# A nanobody against a bacterial metal-dependent hydrolase

The target is a bacterial metal-dependent hydrolase: MRTKRRKRLQTTDELKAAVGNWAAKIKARPKQIRVQRMGRKWASCSTNDRITFNSELFTQPYRFQEFVIVHELLHLKIPNHGKLFKSLLSAHLPEWKTITRRAALRLNERHTSSIR

The starting nanobody, numbered sequentially along its chain: QVQLVESGGGVVQPGRSLRLSCAASGFTDDDRMLGWYRQAPGKQRELVARILGDTGEANYADSVKGRFTISRDNSKNTMYLQMNSLKPEDTAVYYCAAMDLLDLEIGFGHWGQGTQVTVSS

Here is the predicted structure of the unmutated complex.
Amino acid sequence: MRTKRRKRLQTTDELKAAVGNWAAKIKARPKQIRVQRMGRKWASCSTNDRITFNSELFTQPYRFQEFVIVHELLHLKIPNHGKLFKSLLSAHLPEWKTITRRAALRLNERHTSSIR
Amino acid sequence: QVQLVESGGGVVQPGRSLRLSCAASGFTDDDRMLGWYRQAPGKQRELVARILGDTGEANYADSVKGRFTISRDNSKNTMYLQMNSLKPEDTAVYYCAAMDLLDLEIGFGHWGQGTQVTVSS
Repeated sequence: MRTKRRKRLQTTDELKAAVGNWAAKIKARPKQIRVQRMGRKWASCSTNDRITFNSELFTQPYRFQEFVIVHELLHLKIPNHGKLFKSLLSAHLPEWKTITRRAALRLNERHTSSIR
Repeated sequence: QVQLVESGGGVVQPGRSLRLSCAASGFTDDDRMLGWYRQAPGKQRELVARILGDTGEANYADSVKGRFTISRDNSKNTMYLQMNSLKPEDTAVYYCAAMDLLDLEIGFGHWGQGTQVTVSS
């Protein structure tokens, strides 16, 4: 069964619109959304309910962008990755394990030569 | 707190085998990628092999395909690298590493201290 594919989000405005749509569904409203280059993570959520998205996220498939958005919005409500977090993530994005598995294979190829 | 501890390194002659182990602790689930990297003197750290924690799907650098096998034992929280037909070019410090997919890591953010593998006659 084919699902309808969305084009990847390409601009900050598109990202903020997608965040707004998901925030309404999840009932979790960030106080601020920022986009900036980050070295280690795809996004982070501050104690002030500011979500910062990595600008490199625009290079990623739409489904991975969607996963990162939902993931960060859920953290406004749930601070850890326990059973409740995973249950809500599965409810909103049933394919999240497949999405993250594919991302891990793709992303590892990009960062294999990182120095640390 | 996540900790990765390698063991099994040593000095061996070309053509012999070694098995490296990586004991992992502090992980709360299987939603991660695990890998082995190596760094020879004067060279950059390079990927050797990686394995998805939940499915066991593995990938290898071209230079080790057919000779090395990555595996894991979830009941022991341990990852292995079986290294067969060792060559002098495999001489390096070997590191185990982990990437936490639910913590949104772009790359491997957790590293062991390394274990030396020396292949020489």

All structures and binding effects described here are computed, not measured.

## CDR3 and the pocket around target His71

Under the T55D+L104Y+I106L variant, interaction with the target is predicted to be strongly disfavoured. Binder Leu104 sits against target Phe67, Val68, His71 and Glu72, pairing its backbone with target Trp42. Tyrosine gains hydrogen bonds but loses that pairing, perhaps because its ring displaces the loop. Binder Leu106 also loses the backbone bond to target Arg40, and Asp55 leaves target Arg101. The starting design stays.

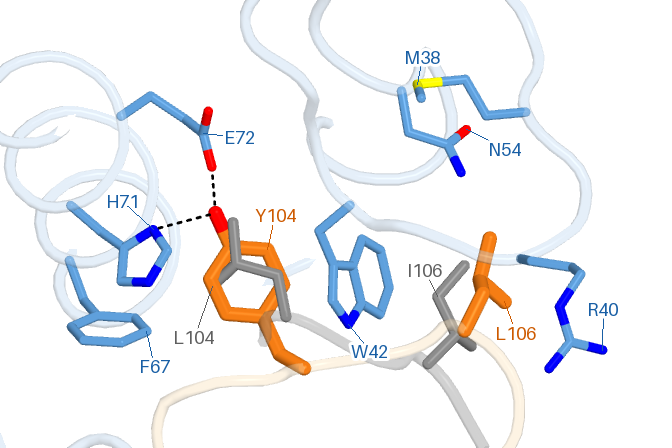
L104Y and I106L near target Arg40, Trp42 and His71, with old side chains gray, new ones orange and target residues blue. The close-ups each come from a single predicted structure, whose polar contacts are dashed; the text follows the consensus of the predictions, so the two can differ.

The M99K+E105S+I106M variant is predicted to bind more tightly than the starting design. Binder Lys99 now lies against target Leu107, while Met106 keeps the backbone bond to target Arg40 and reaches His111. Binder Ser105 only grazes the surface. The added packing may explain the gain, and all three edits are carried forward.

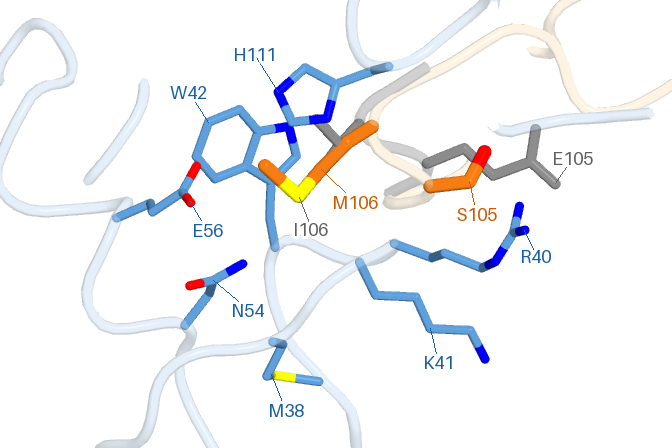
I106M and E105S beside target Arg40, Lys41, Trp42 and His111.

Modelled with the target, L101V+L102W+L104K seems a much weaker binder, though no reliable pose emerges. Binder Leu102 and Leu104 normally occupy largely hydrophobic sites around target Phe67, with Leu101 on target Thr100 and Arg101. Extra bulk and a buried charge are plausible problems, but that is conjecture. The edits are dropped.

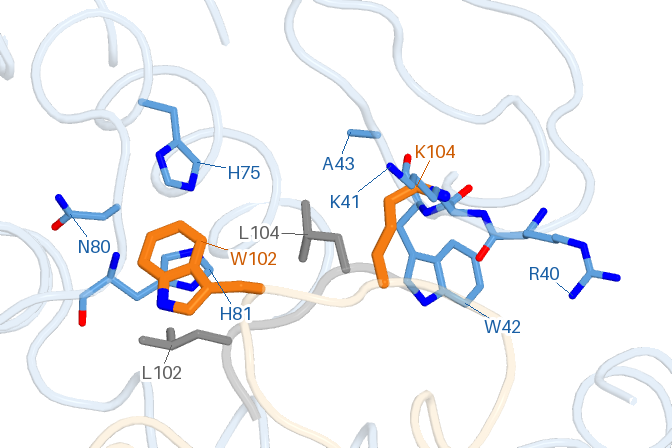
L104K and L102W laid onto the earlier design's pose, near target Trp42, His75 and His81.

The predicted affinity of D103S+S105E+M106I comes out about even with the best design so far, which stays. Binder Asp103 has little contact to lose, Glu105 leans on target Lys41, and Ile106 keeps methionine's partners. Since two earlier edits are reversed without evident cost, M99K may have supplied that gain, though it is never tested alone.

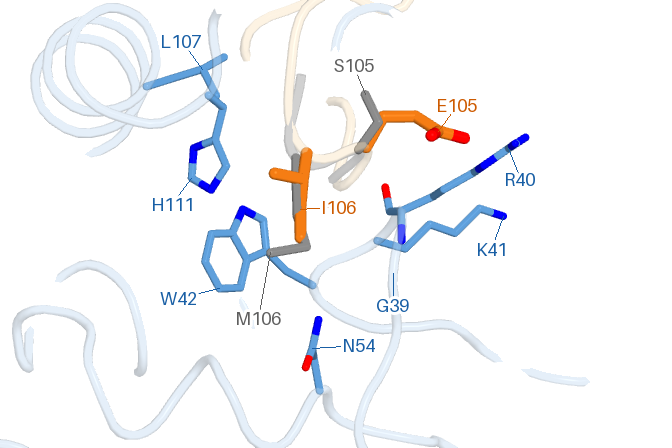
M106I and S105E beside target Arg40, Lys41 and Trp42.

## CDR1, CDR2 and the target's helical face

The modelled complex suggests that D29Y+D31S+L102Y loosens binding, so it is set aside. Binder Asp29 and Asp31 both form salt bridges with target Lys86, the latter also with Lys97, and their neutral replacements hold no steady contact. Binder Tyr102 loses leucine's packing against target Phe67 and Phe85. Either loss could be responsible.

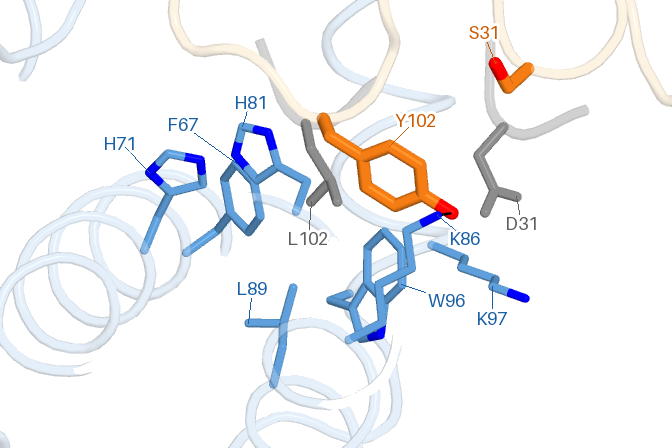
L102Y and D31S near target Phe67, Lys86, Trp96 and Lys97.

Applied to this binder, R50M+N59D+L104I yields looser predicted binding and is discarded. Methionine cannot replace the hydrogen bond from binder Arg50 to the backbone of target Leu105. Binder Ile104, branched nearer its backbone than leucine, loses target Phe67 and Glu72. A new bond from binder Asp59 to target Asn108 apparently does not compensate.

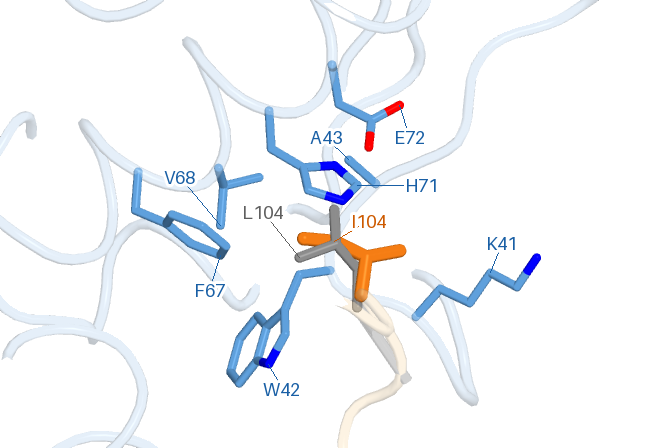
L104I among target Trp42, Phe67, Val68 and His71.

With G53V+F108Y, interaction with the target is predicted to be favoured, and both edits are kept. Binder Val53 makes no steady contact, and Tyr108 rests on target Leu107 as phenylalanine did. Elsewhere, binder Trp111 gains a hydrogen bond to the backbone of target Ile115, while Met106 leaves target His111. These contacts do not clearly explain the gain.

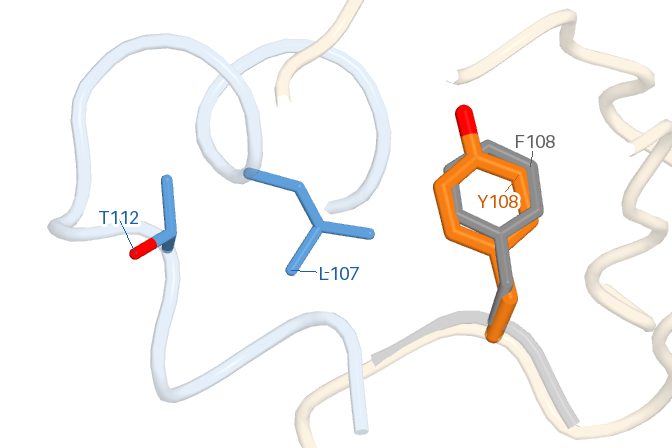
F108Y beside target Leu107 and Thr112.

The M33V+L34M variant is expected to bind more tightly than the best design so far, and replaces it. Binder Val33 still touches target Ala104, and Met34 has no steady target partner. Nearby, binder Arg50 gains packing against target Leu107 and Asn59 bonds to the backbone of target Leu105. A shorter side chain at 33 may let the helix settle closer, or Met34 may adjust the nanobody's core.

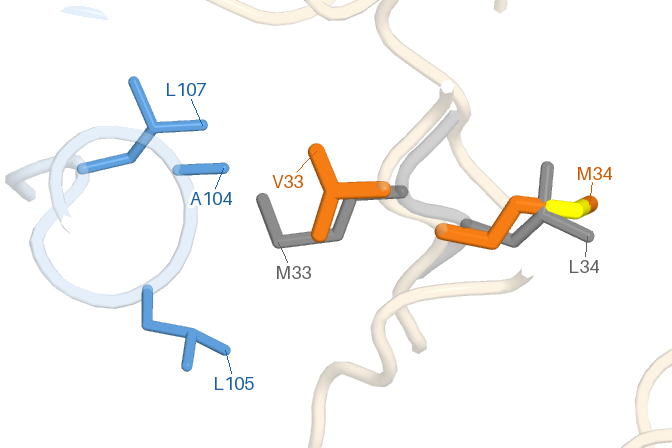
M33V and L34M near target Ala104, Leu105 and Leu107.

## The flanks of CDR3 and the charged rim

In the modelled complex, L101K+S105Y appears a far weaker binder and is not kept. Binder Lys101 still touches target Thr100 but brings positive charge near target Arg101. Salt bridges from binder Asp31 and Asp54 to target Lys97 and Arg101 disappear, suggesting a disturbed charge network. Binder Tyr105, now against target Arg40 and Lys41, may also contribute.

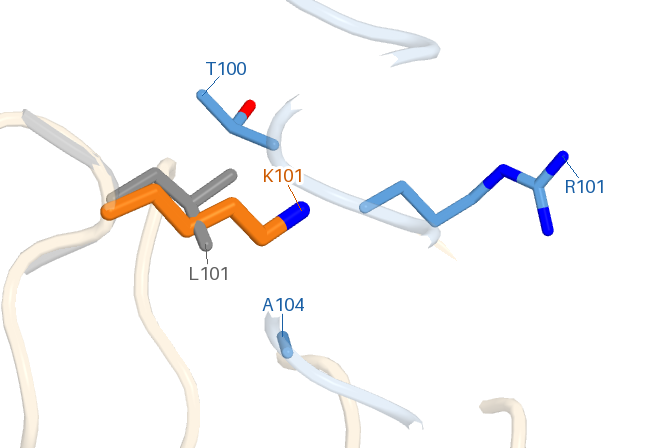
L101K beside target Thr100, Arg101 and Ala104.

The computed affinity of N59G+S105T falls behind the best design so far, and both edits are dropped. Binder Thr105 remains peripheral. With glycine at 59, the hydrogen bonds from binder Asn59 and Arg50 to the backbone of target Leu105 both vanish, so the asparagine may help organise this patch.

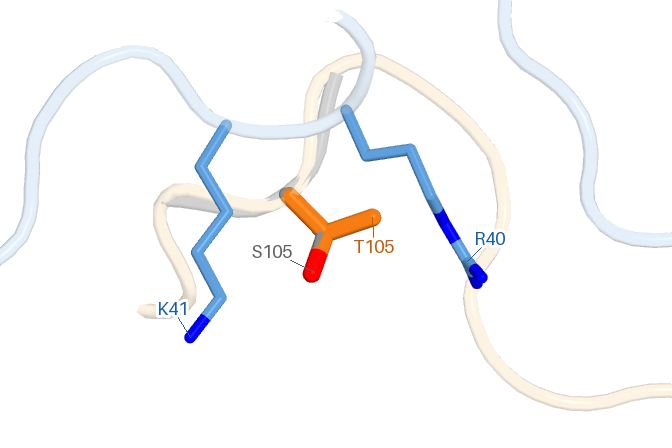
S105T beside target Arg40 and Lys41.

Modelling suggests that R50M+M106D loosens binding, and it goes no further. Binder Met50 gives up arginine's hydrogen bonds to the backbone of target Leu105 and Leu107. Binder Asp106 keeps its backbone bond to target Arg40, but the short, charged side chain no longer covers target Lys41, Trp42 or His111.

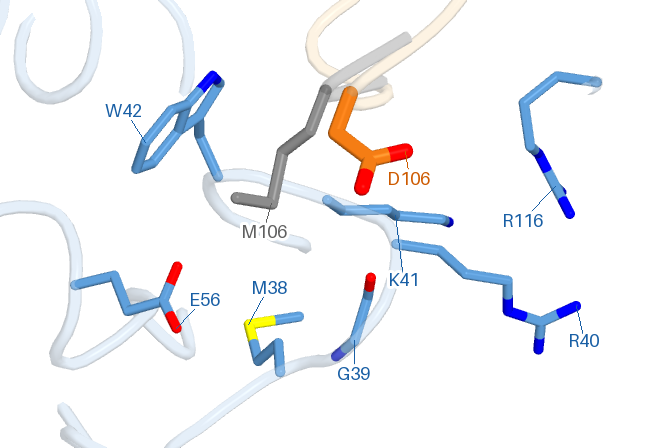
M106D near target Arg40, Trp42 and Glu56.

Introducing D103S+M106I yields a binder predicted to roughly match the best design so far, which is retained. Binder Asp103 only brushes target His81 and again seems dispensable. Binder Ile106 loses target His111 but preserves the backbone bond and the packing along target Arg40 to Trp42, which appears sufficient.

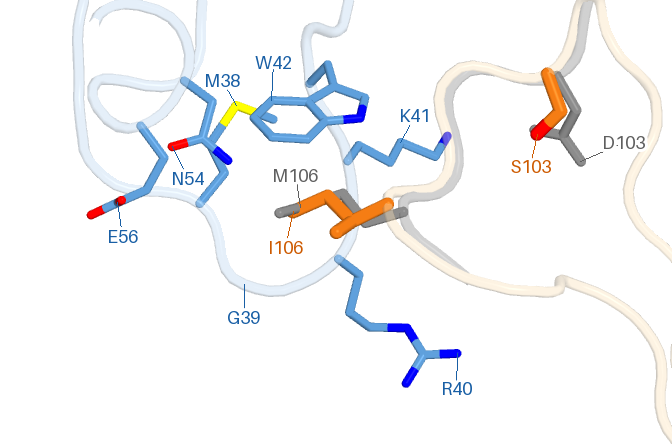
M106I and D103S near target Arg40, Lys41 and Trp42.

Under D31Y+D54W+E57F, interaction is predicted to be strongly disfavoured, and the variant is discarded. Binder Tyr31 finds packing and hydrogen bonds around target Lys97, and Trp54 lies on target Arg101, but the salt bridges of both aspartates are gone. Binder Phe57 loses target Leu105. On this basic surface, aromatic contact seems a poor exchange for complementary charge.

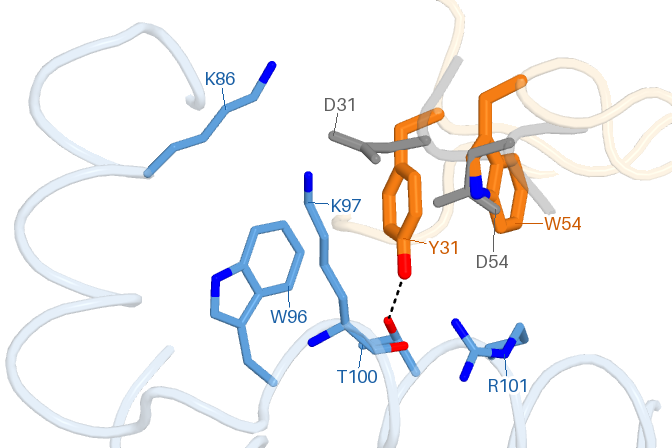
D31Y and D54W near target Lys86, Lys97 and Arg101.

The E57F+M106H variant is expected to bind about as tightly as the best design so far, and is not adopted. Here binder Phe57 keeps contact with target Leu105, hinting that the aspartate edits caused the previous loss. Binder His106 leaves target His111 but keeps the other packing, adding hydrogen bonds to target Asn54 and the Lys41 backbone.

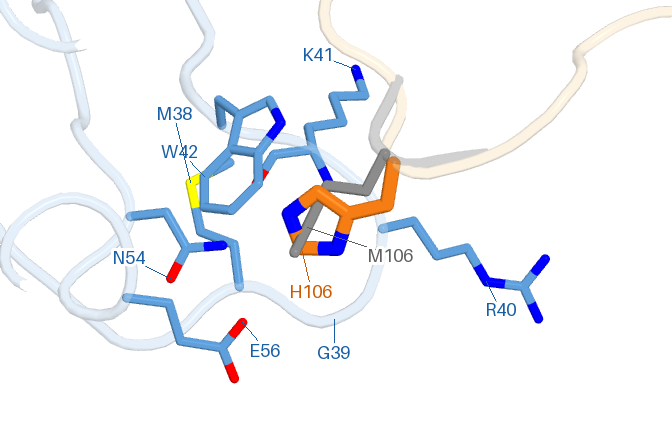
M106H beside target Lys41, Trp42 and Asn54.

Modelled on the target, M106I+Y108F seems no different as a binder, so nothing is carried over. Binder Ile106 retains methionine's contacts, while Phe108 keeps target Leu107 and loses Thr112. The tyrosine hydroxyl appears to matter little here, leaving open whether G53V drove the earlier gain.

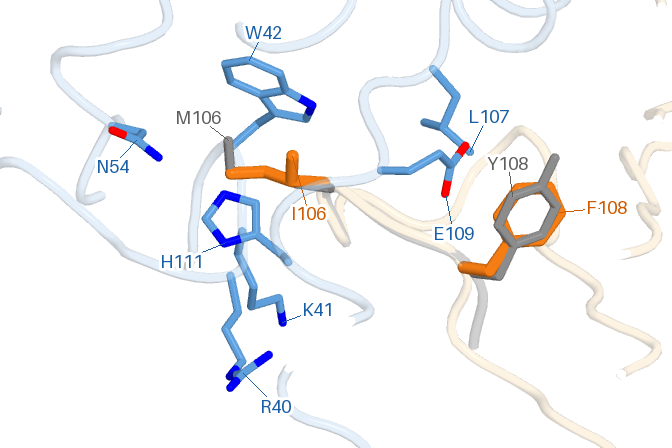
M106I and Y108F near target Trp42, Leu107 and His111.

## CDR2 and the CDR3 tip

Set against the best design so far, the predicted affinity of D54L+N59D+L102Y comes out behind, and the edits are dropped. Binder Leu54 cannot form the salt bridge to target Arg101, and Asp59, lacking asparagine's donor group, loses the bond to target Leu105. Binder Tyr102 again loses target Phe67 and Phe85, suggesting that leucine fits there better.

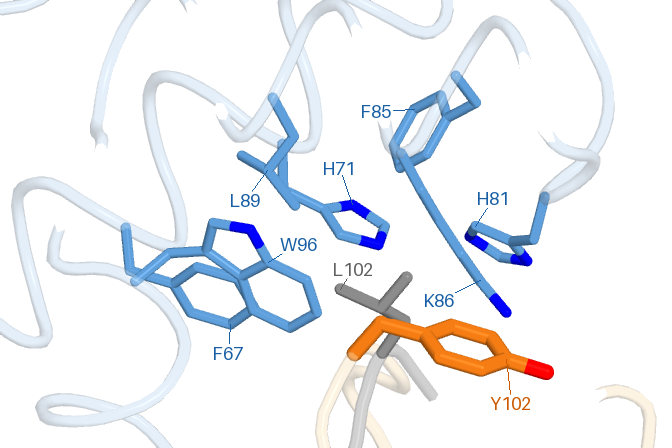
L102Y among target Phe67, His81, Phe85 and Trp96.

The model suggests that L52E+M106D greatly loosens binding, and it is set aside. Binder Leu52 spans target Arg101 and Leu105, whereas glutamate keeps only the arginine contact, without a salt bridge. Binder Asp106 bonds to target His111 but again abandons Lys41 and Trp42. Both edits probably sacrifice useful nonpolar contact.

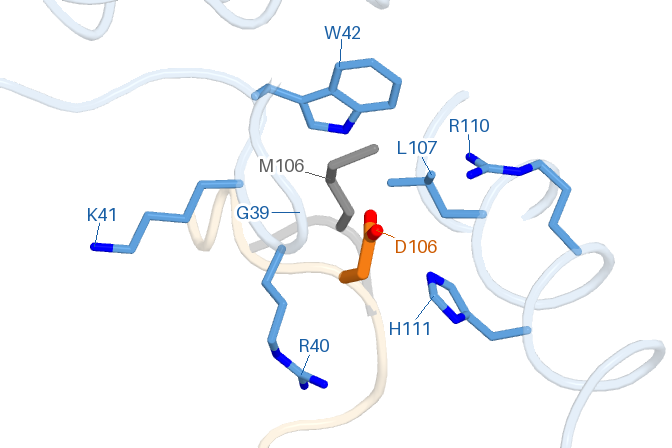
M106D near target Arg40, Trp42 and His111.

Applying L101P+L104F yields a much looser binder in the prediction, and neither edit is kept. Binder Pro101 still touches target Thr100, and Phe104 keeps leucine's partners and adds more, so local contacts do not explain the result. Proline's rigidity or the larger ring may shift the binder, since its Asp31 loses target Lys97 and its Asn59 loses target Leu105.

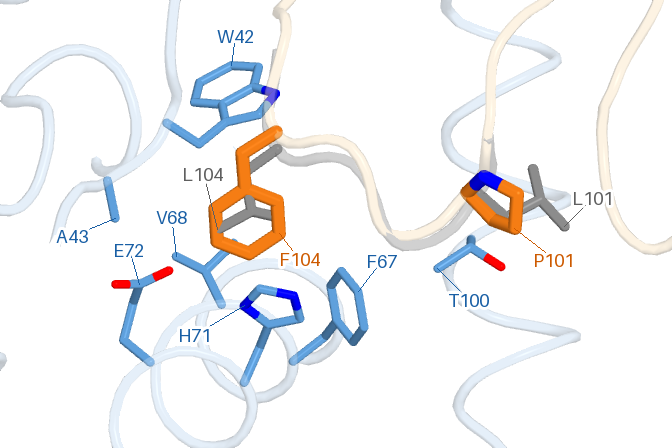
L104F and L101P near target Trp42, Phe67, His71 and Thr100.

With D103A+M106R, interaction is predicted to be essentially unaffected, and the best design so far stays. Binder Ala103 remains marginal. Binder Arg106 preserves methionine's packing and adds a salt bridge to target Glu56 and hydrogen bonds to target Met38 and His111. The cost of desolvating and ordering arginine may cancel those gains.

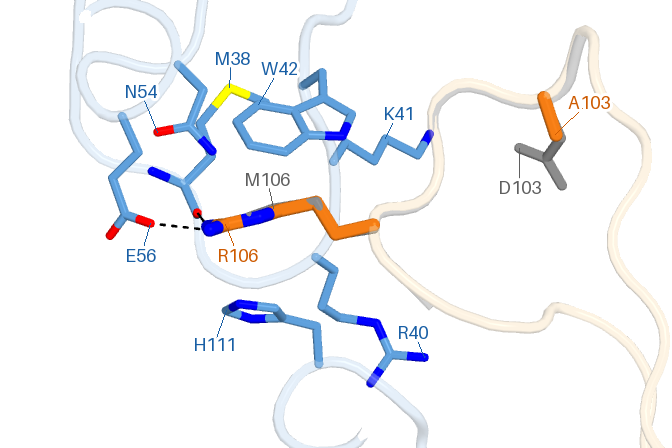
M106R and D103A near target Met38, Trp42, Glu56 and His111.

## The whole interface

The best design overall carries M33V+L34M+G53V+M99K+E105S+I106M+F108Y. Its interface is confidently modelled, and it is predicted to bind far better than the start.

Its sequence is: QVQLVESGGGVVQPGRSLRLSCAASGFTDDDRVMGWYRQAPGKQRELVARILVDTGEANYADSVKGRFTISRDNSKNTMYLQMNSLKPEDTAVYYCAAKDLLDLSMGYGHWGQGTQVTVSS

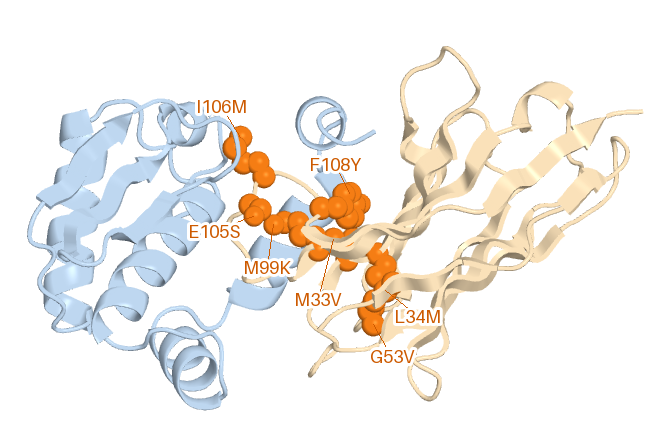
The final complex, with the target pale blue, the binder pale orange and side chains that differ from the start as orange spheres.

The predictions favour leucines at binder positions 102 and 104, around target Phe67 and His71, with the backbone of 104 and 106 paired to target Trp42 and Arg40. Binder position 106 accepts methionine, isoleucine, histidine or arginine, all of which pack along that stretch, and 103 tolerates small neutral residues.

Along the helical face, they favour binder aspartates at 29, 31 and 54, opposite target Lys86, Lys97 and Arg101, and the hydrogen-bond donors Arg50 and Asn59 against the backbone around target Leu105. Binder Val33, Leu52, Lys99, Leu101 and an aromatic ring at 108 supply the surrounding packing.

They disfavour variants that replace the CDR3 leucines or Leu52, remove those aspartates or donors, or put aspartate at 106. Because every variant combines edits, these preferences are inferences, best supported where they recur, as at binder position 104, where every replacement tried accompanies weaker predicted binding.